Researcher: The target is thioredoxin from Berkelbacteria bacterium: MSHVTSVTDAEFSTKVLEASKTKPVVVDFWAEWCGPCVAMAPTLEAVSAQFSDQVSFYKHNVDEQPLSPQQYSVMSIPTLIFFKNGLPASQLVGLVEKETLIKQVEQLIG

The starting antibody Fv, numbered sequentially along each chain, is: VH: EVQLVESGGGLVKPGGSLRLSCAASGYIDPTAPVHWVRQAPGKGLEWIGYIRQDGGLLHYNEKFKTRFTISVDKAKNSAYLQMNSLRAEDTAVYYCTRARKGKLHSAYWGQGTLVTVSS VL: DIQMTQSPSSLSASVGDRVTITCRASEDILGFLAWYQQKPGKVPKLLIYDADTLETGVPSRFSGTGSGTDYTLTISSLQPEDVATYFCQQVFDPPLTFGQGTKLEIK

Here is the predicted structure of the unmutated complex.
């Protein structure tokens, strides 16, 4: 059972921005051809399972859904953007270790 | 069936600039990457960078990032390589290549355009 | 940056020989590897992608294997038209580096 589900451009305002006003949201901007994105997926699944009650995790395919990457100036992938209170609060660019991701999620929770 | 034609190569003095063009025929997926690759005479292949045909996602080999700029014209299915501050070691055949949707490998290659940097 | 090291740098073989060319990545590239053939005076041509998938129109005597950091291109029975320089490329993480090439000649 995956705790990282897809989010489209059409769903972004509701599932990411509005939802982050009550529960923080992490969005993984990725593509199938992106080697580091594929390599990071198991780490993201593990962390999302650990924090599923406190943070919502989505993945956003930049090939299929180009509007949100443009809006948030995602020029390289993977990029994780951390949303809180309807706004981007932080981001991690590139392949990250599990420990780094956990630290950032813990900081997001507060 | 994608066909690629590079143009804009030629002789230029050190410190000069050139703009290379890559024209594609056939269908181009807007998300498919276009690459620039060069090959100095008698040498191997060197990756310069890529951009998606829709202008999203852009990566450079750091070696070239300060002097070379990759861009696209989505309406014309064209890609460009602007080269500034050229040096003798930039003498090479420059290829544009294109991947298929969902891949990064170079499935389609142009015939290349020669850039010679010499006094 | 991921560095790609090919072995050997050059070789000579006879028609009909089995030829093996290796490519080693400095880190795991998860099978994101392509092989290209460049015949003398010609542009490079894709042979194999995803480490082991043969490109359309490439003769079946070519094959690719490998995983992790170690990858191999094999020509099962060398033909005269296979005289070329062969390059591997990792397409895992930019910069998308090529190996230095392997020049193959016929004895």
């Amino acid at each position: 059972m995956s705790h990282v589900t897809s989010v489209t451009d059409a769903e972004f305002s509701t599932k990411v921005l509005e939802a982050s006003k009550t529960k923080p949201v992490v969005v993984d901007f990725w593509a199938e051809w992106c080697g580091p994105c594929v390599a990071m997926a198991p780490t993201l699944e593990a962390v999302s399972a650990q924090f599923s009650d406190q943070v919502s995790f989505y993945k956003h395919n930049v090939d299929e859904q180009p509007l949100s990457p443009q809006q948030y100036s995602v020029m390289s992938i993977p990029t994780l953007i951390f949303f809180k209170n309807g706004l981007p609060a932080s981001q991690l660019v590139g392949l990250v270790e599990k420990e780094t991701l956990i630290k950032q999620v813990e900081q997001l929770i507060g | 069936e994608v066909q690629l034609v590079e143009s804009g190569g030629g002789l230029v003095k050190p410190g000069g600039s050139l703009r290379l063009s890559c024209a594609a025929s056939g269908y181009i997926d807007p998300t498919a990457p276009v690459h620039w690759v060069r090959q100095a005479p008698g040498k191997g292949l060197e990756w310069i960078g890529y951009i998606r045909q829709d202008g999203g996602l852009l990566h450079y080999n750091e070696k070239f990032k300060t002097r070379f700029t990759i861009s696209v014209d989505k309406a014309k299915n064209s890609a460009y390589l602007q080269m500034n501050s050229l040096r003798a070691e930039d003498t090479a055949v420059y290829y544009c290549t294109r991947a298929r949707k969902g891949k990064l490998h170079s499935a389609y290659w142009g015939q290349g355009t020669l850039v010679t940097v010499s006094s | 940056d991921i560095q790609m090291t090919q072995s050997p740098s050059s070789l000579s073989a006879s028609v009909g020989d089995r030829v093996t060319i290796t490519c080693r990545a400095s880190e795991d590239i998860l099978g994101f590897l392509a092989w290209y053939q460049q015949k003398p005076g010609k542009v490079p041509k894709l042979l194999i992608y995803d480490a082991d998938t043969l490109e359309t129109g490439v003769p079946s005597r070519f094959s690719g294997t490998g995983s992790g950091t170690d990858y191999t291109l094999t020509i099962s029975s060398l033909q005269p038209e296979d005289v070329a320089t062969y390059f591997c490329q990792q397409v895992f993480d930019p910069p998308l580096t090529f190996g230095q090439g392997t020049k193959l000649e016929i004895k």

Modeller: Every structure and effect here comes from comparing computed predictions, and none is measured.

Researcher: What does light Phe32Glu do?

Modeller: It is strongly disfavored by the calculation. In CDR-L1, the phenylalanine rests against target Gly35 and Val38, while the glutamate variant cannot be placed reliably on the target. That nonpolar patch of helix probably offers a charged group little compensation for losing its water.

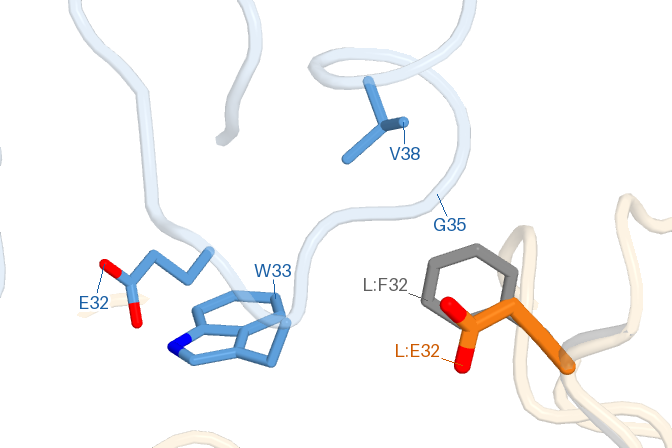
Light Phe32Glu, overlaid on the earlier pose near target Glu32, Trp33, Gly35 and Val38, with the old side chain gray, the new one orange and the target's residues blue. The close-ups each come from a single predicted structure, whose polar contacts are dashed; only those that persist from model to model count as bonds in the text.

Researcher: And light Phe92Gln, in CDR-L3?

Modeller: That is predicted to be very damaging. Phe92 covers target Gly35 and Ala39, and its backbone hydrogen-bonds to that of Gly35. With glutamine, no dependable binding arrangement emerges. Such small target residues leave the helix surface open, which may suit a flat ring better than a flexible amide.

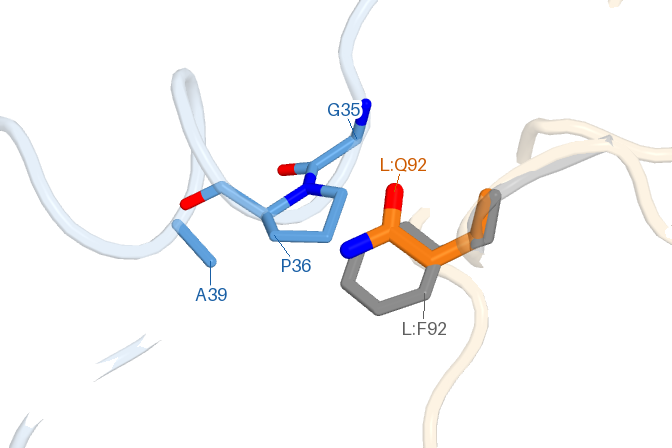
Light Phe92Gln, overlaid on the earlier pose, with target Gly35, Pro36 and Ala39.

Researcher: What about light Phe92Tyr?

Modeller: The prediction is that it is very harmful. Tyrosine adds only a hydroxyl to the ring lying on target Gly35 and Ala39, yet the modelled complex becomes uncertain. There may be no room or partner for that group.

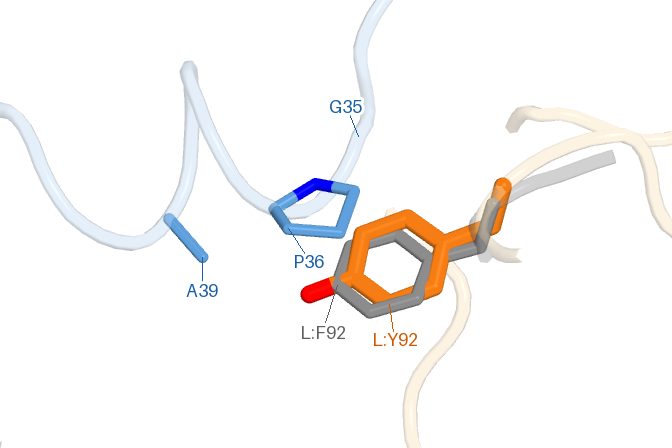
Light Phe92Tyr beside target Gly35, Pro36 and Ala39.

Researcher: How does heavy Leu58Tyr fare?

Modeller: The calculation favors it, and it enters the template, the best design so far. This CDR-H2 position already makes a backbone-to-backbone hydrogen bond with target Met75. Tyrosine keeps the bond and also leans against the methionine. Aromatic rings pair well with methionine, which plausibly explains the gain.

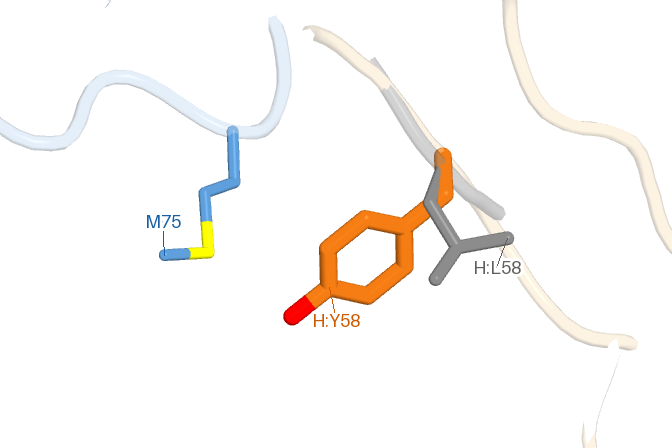
Heavy Leu58Tyr beside target Met75.

Researcher: What happens with light Phe92Val?

Modeller: It is heavily disfavored. The ring's contacts with target Gly35 and Ala39 give way to a complex with no trustworthy placement. Valine is nonpolar, but short and branched, so it probably cannot cover the same surface.

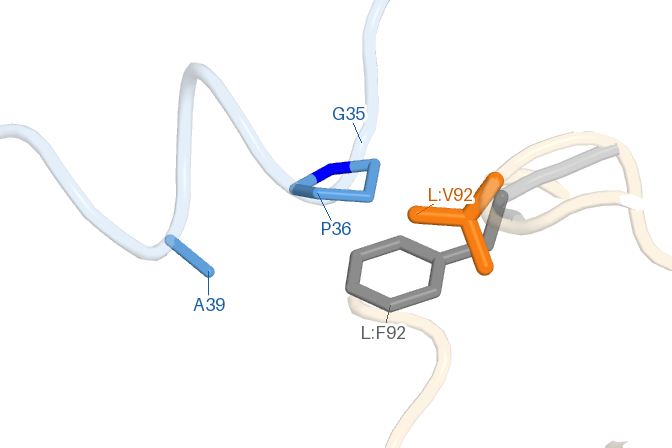
Light Phe92Val, overlaid on the earlier pose, with target Gly35, Pro36 and Ala39.

Researcher: Take heavy Tyr58Arg + light Val91Met + light Phe92Ile.

Modeller: Together they are predicted to be very damaging, and the binder's position becomes unclear. The set removes the rings on target Met75 and Gly35, and replaces a valine that only grazes target Trp33. Losing light Phe92 could be enough, judging by its other substitutions, but this trial cannot separate the changes.

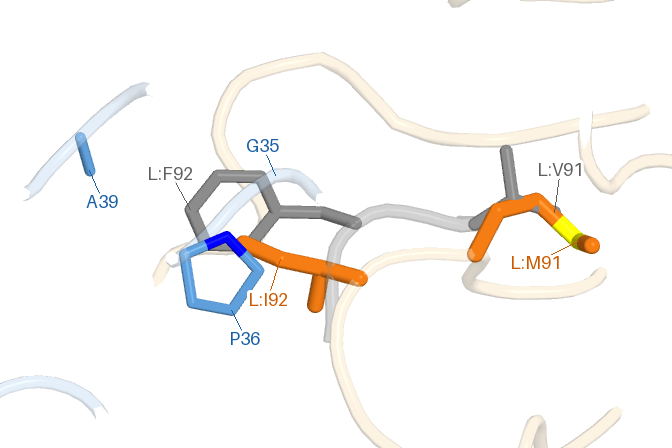
Light Phe92Ile + light Val91Met, with target Gly35, Pro36 and Ala39.

Researcher: What about heavy Gly102Lys, in CDR-H3?

Modeller: This is predicted to be advantageous, and the template takes it on. Glycine only brushes target Trp33 and Asp63. Lysine lies along target Glu32 and forms salt bridges with both Glu32 and Glu64. A long, positive side chain seems well matched to these acidic loops.

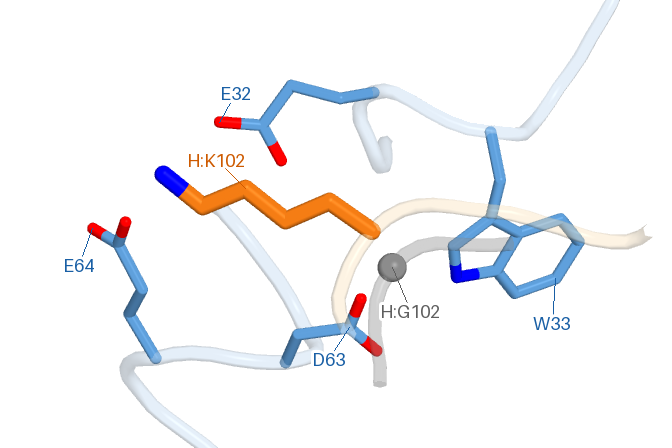
Heavy Gly102Lys among target Glu32, Trp33, Asp63 and Glu64.

Researcher: And heavy Thr31Ser + heavy Tyr58Leu + light Asp93Tyr?

Modeller: The calculation strongly disfavors the combination. The smaller serine hardly reaches target Asp63, which threonine rests against. Heavy Leu58 has no lasting contact, and heavy Leu57 also lets go of target Met75. Light Tyr93 touches target Pro36 as aspartate does, while heavy Lys102 gains packing against target Glu64. Thinner coverage of Met75 and Asp63 may be the cost, though no single change can be blamed.

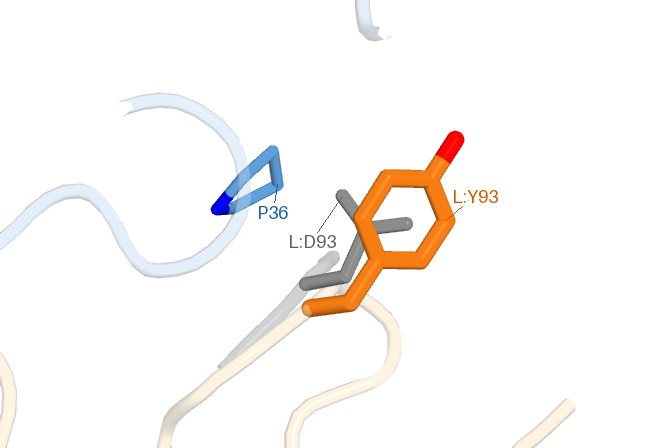
Light Asp93Tyr beside target Pro36.

Researcher: What does heavy Leu104Glu do?

Modeller: It is predicted to be very harmful, so the template keeps leucine. Both side chains reach from CDR-H3 to target Trp33, and the contacts alone do not explain the drop. Glutamate probably pays for putting a charge against the tryptophan ring, in a region that is already acidic.

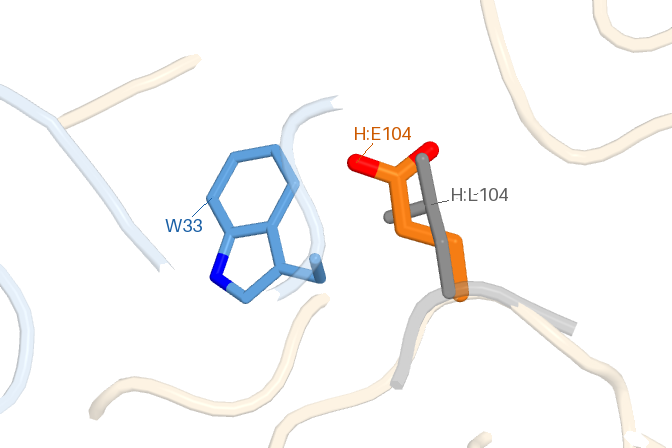
Heavy Leu104Glu beside target Trp33.

Researcher: How about heavy Pro33Met, in CDR-H1?

Modeller: The calculation strongly favors it, and it is carried forward. Proline makes no consistent contact with the target, whereas methionine extends to target Trp33. Its flexible, nonpolar side chain can settle against the broad ring, likely burying surface that was poorly covered.

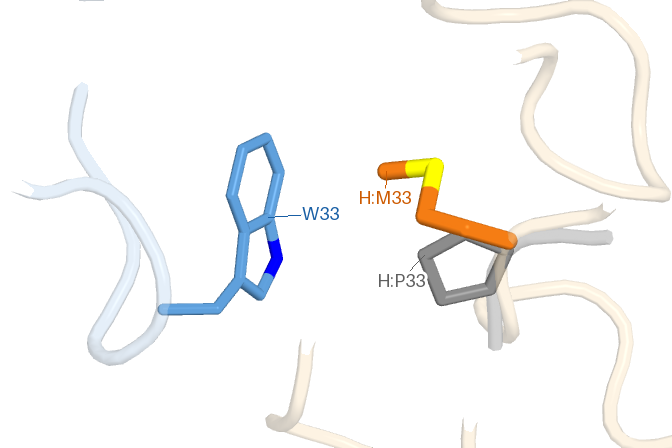
Heavy Pro33Met beside target Trp33.

Researcher: What comes of heavy Gly56Asn?

Modeller: It is predicted to be tolerated, with no real gain, so glycine stays. This CDR-H2 position skims target Val74 and Met75, and asparagine adds only a glancing touch on target Gln70. There appears to be space here that a small amide does little to fill.

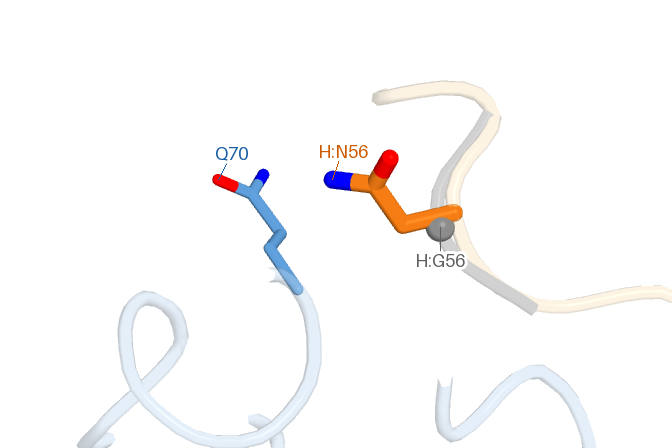
Heavy Gly56Asn near target Gln70.

Researcher: And light Phe92Leu?

Modeller: This change is strongly disfavored. Leucine still meets target Gly35, but loses both the backbone hydrogen bond and the contact with target Ala39. Taken with glutamine, tyrosine and valine, it suggests that the site depends on phenylalanine's particular size and shape, beyond simple hydrophobicity.

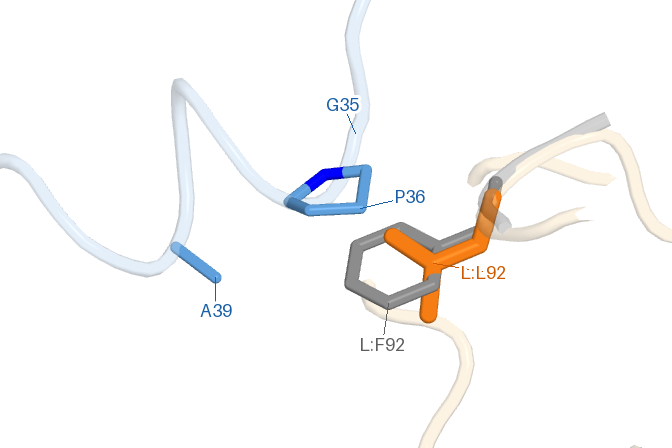
Light Phe92Leu beside target Gly35, Pro36 and Ala39.

Researcher: What about light Asp93Phe on its own?

Modeller: It is predicted to be harmful. Either residue sits against target Pro36 from CDR-L3, so the contacts give no clear reason. The ring finds no new partner and may leave nonpolar surface exposed to water.

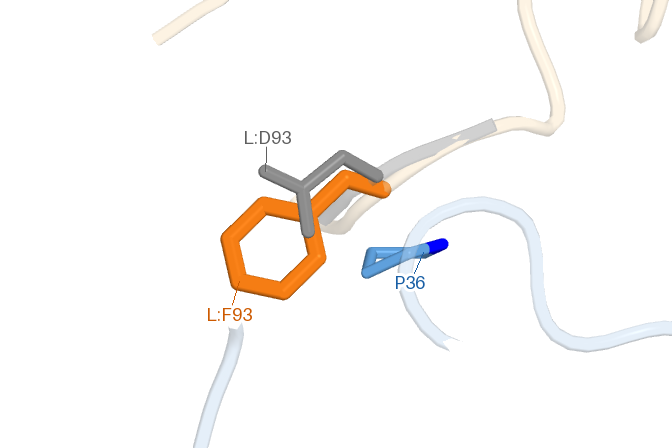
Light Asp93Phe beside target Pro36.

Researcher: How does heavy Tyr58Phe compare?

Modeller: The calculation is essentially indifferent, and the template retains tyrosine. Phenylalanine preserves the backbone hydrogen bond and the packing with target Met75. The ring therefore seems to be the useful part, with the hydroxyl adding little.

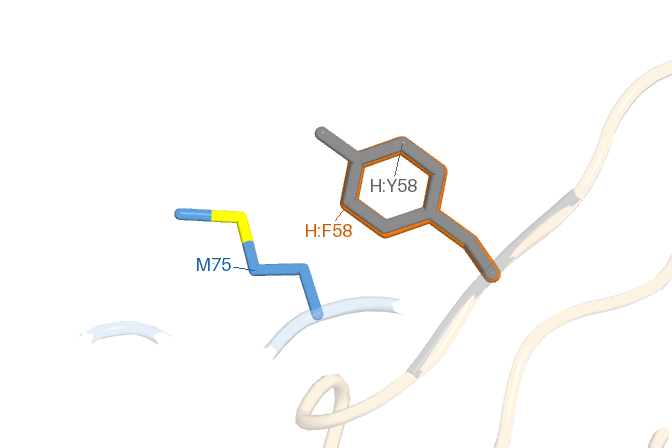
Heavy Tyr58Phe beside target Met75.

Researcher: What of heavy Gly56Phe + heavy Leu57Phe + heavy Leu104Met?

Modeller: The set is predicted to be helpful, and all of it joins the template. Where glycine barely reaches, heavy Phe56 nestles against target Pro69, Gln70 and Val74. Heavy Phe57 keeps leucine's contacts with target Met75, Ser76 and Ile77, and trades Trp33 for Val62. Heavy Met104 stays on Trp33.

There are losses too: heavy Tyr50 leaves target Trp33, and heavy Tyr58 gives up its hydrogen bond and packing with target Met75. Wider nonpolar coverage may outweigh them, but the credit belongs to the set as a whole.

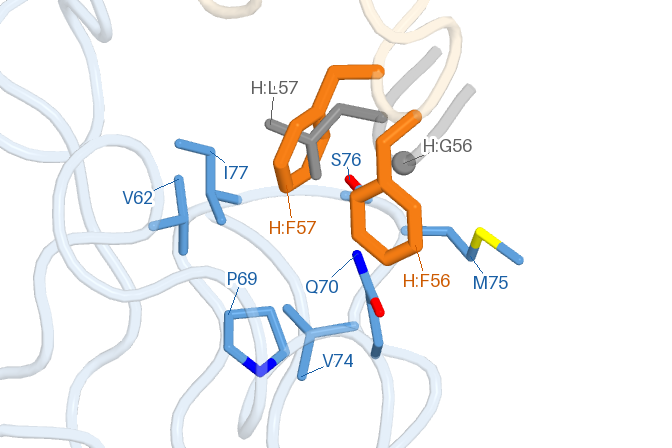
Heavy Leu57Phe + heavy Gly56Phe among target Val62, Pro69, Gln70, Val74, Met75, Ser76 and Ile77.

Researcher: What happens with heavy Arg52Phe?

Modeller: The calculation disfavors it. From CDR-H2, arginine forms a salt bridge with target Asp63 and a hydrogen bond to the backbone of target Val62. Phenylalanine can make neither and rests on target Trp33 instead, which apparently does not repay the loss.

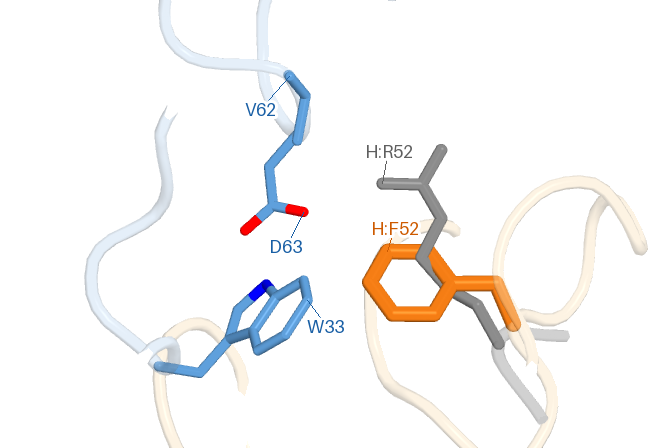
Heavy Arg52Phe with target Trp33, Val62 and Asp63.

Researcher: And light Asp93Lys?

Modeller: It is predicted to be harmless but no better, so aspartate remains. Lysine keeps the contact with target Pro36. Since reversing the charge matters little while phenylalanine does worse, the position may simply prefer a water-friendly side chain.

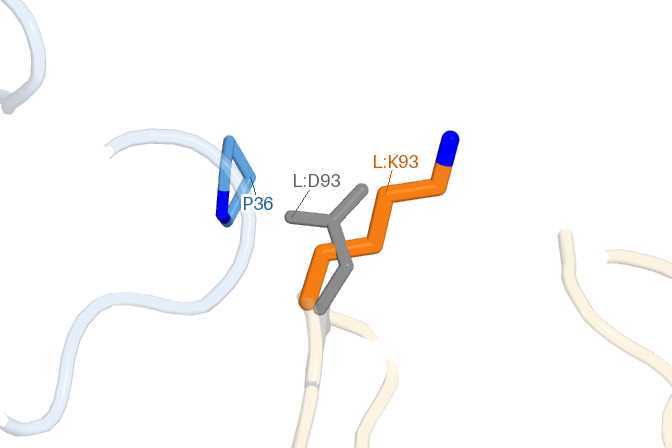
Light Asp93Lys beside target Pro36.

Researcher: Which design comes out best overall?

Modeller: The one carrying heavy Pro33Met + Gly56Phe + Leu57Phe + Leu58Tyr + Gly102Lys + Leu104Met, with the light chain unchanged. It is strongly favored over the start, and its interface is predicted with confidence.

Its sequence is: VH: EVQLVESGGGLVKPGGSLRLSCAASGYIDPTAMVHWVRQAPGKGLEWIGYIRQDGFFYHYNEKFKTRFTISVDKAKNSAYLQMNSLRAEDTAVYYCTRARKKKMHSAYWGQGTLVTVSS VL: DIQMTQSPSSLSASVGDRVTITCRASEDILGFLAWYQQKPGKVPKLLIYDADTLETGVPSRFSGTGSGTDYTLTISSLQPEDVATYFCQQVFDPPLTFGQGTKLEIK

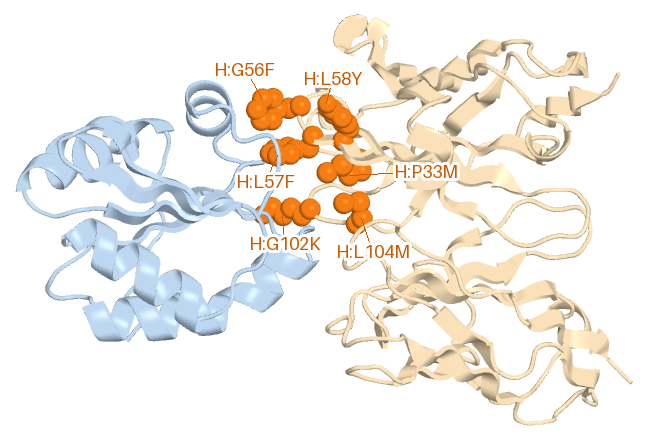
The whole final complex, with the target pale blue, the binder pale orange and the side chains that differ from the start as orange spheres.

Researcher: So what does this target want from a binder?

Modeller: The predictions favor phenylalanine at light 32 and light 92, covering the target helix from Gly35 to Ala39, with a backbone hydrogen bond from light 92 to Gly35. Around target Trp33 they favor nonpolar side chains: methionine at heavy 33, and leucine or methionine at heavy 104. The acidic target loops suit long, positive residues, with heavy Arg52 on Asp63 and heavy Lys102 between Glu32 and Glu64.

Aromatic rings in CDR-H2 suit the target surface from Pro69 to Ile77. The support for heavy Phe56 and Phe57 comes only from a combined change, however, and the ring at heavy 58 no longer contacts the target once that set is in place.

The calculation argues against replacing light Phe92, even with tyrosine or leucine, and against glutamate at light 32 or heavy 104. It also disfavors trading heavy Arg52's polar bonds for a ring, or putting phenylalanine at light 93, where either charge is tolerated.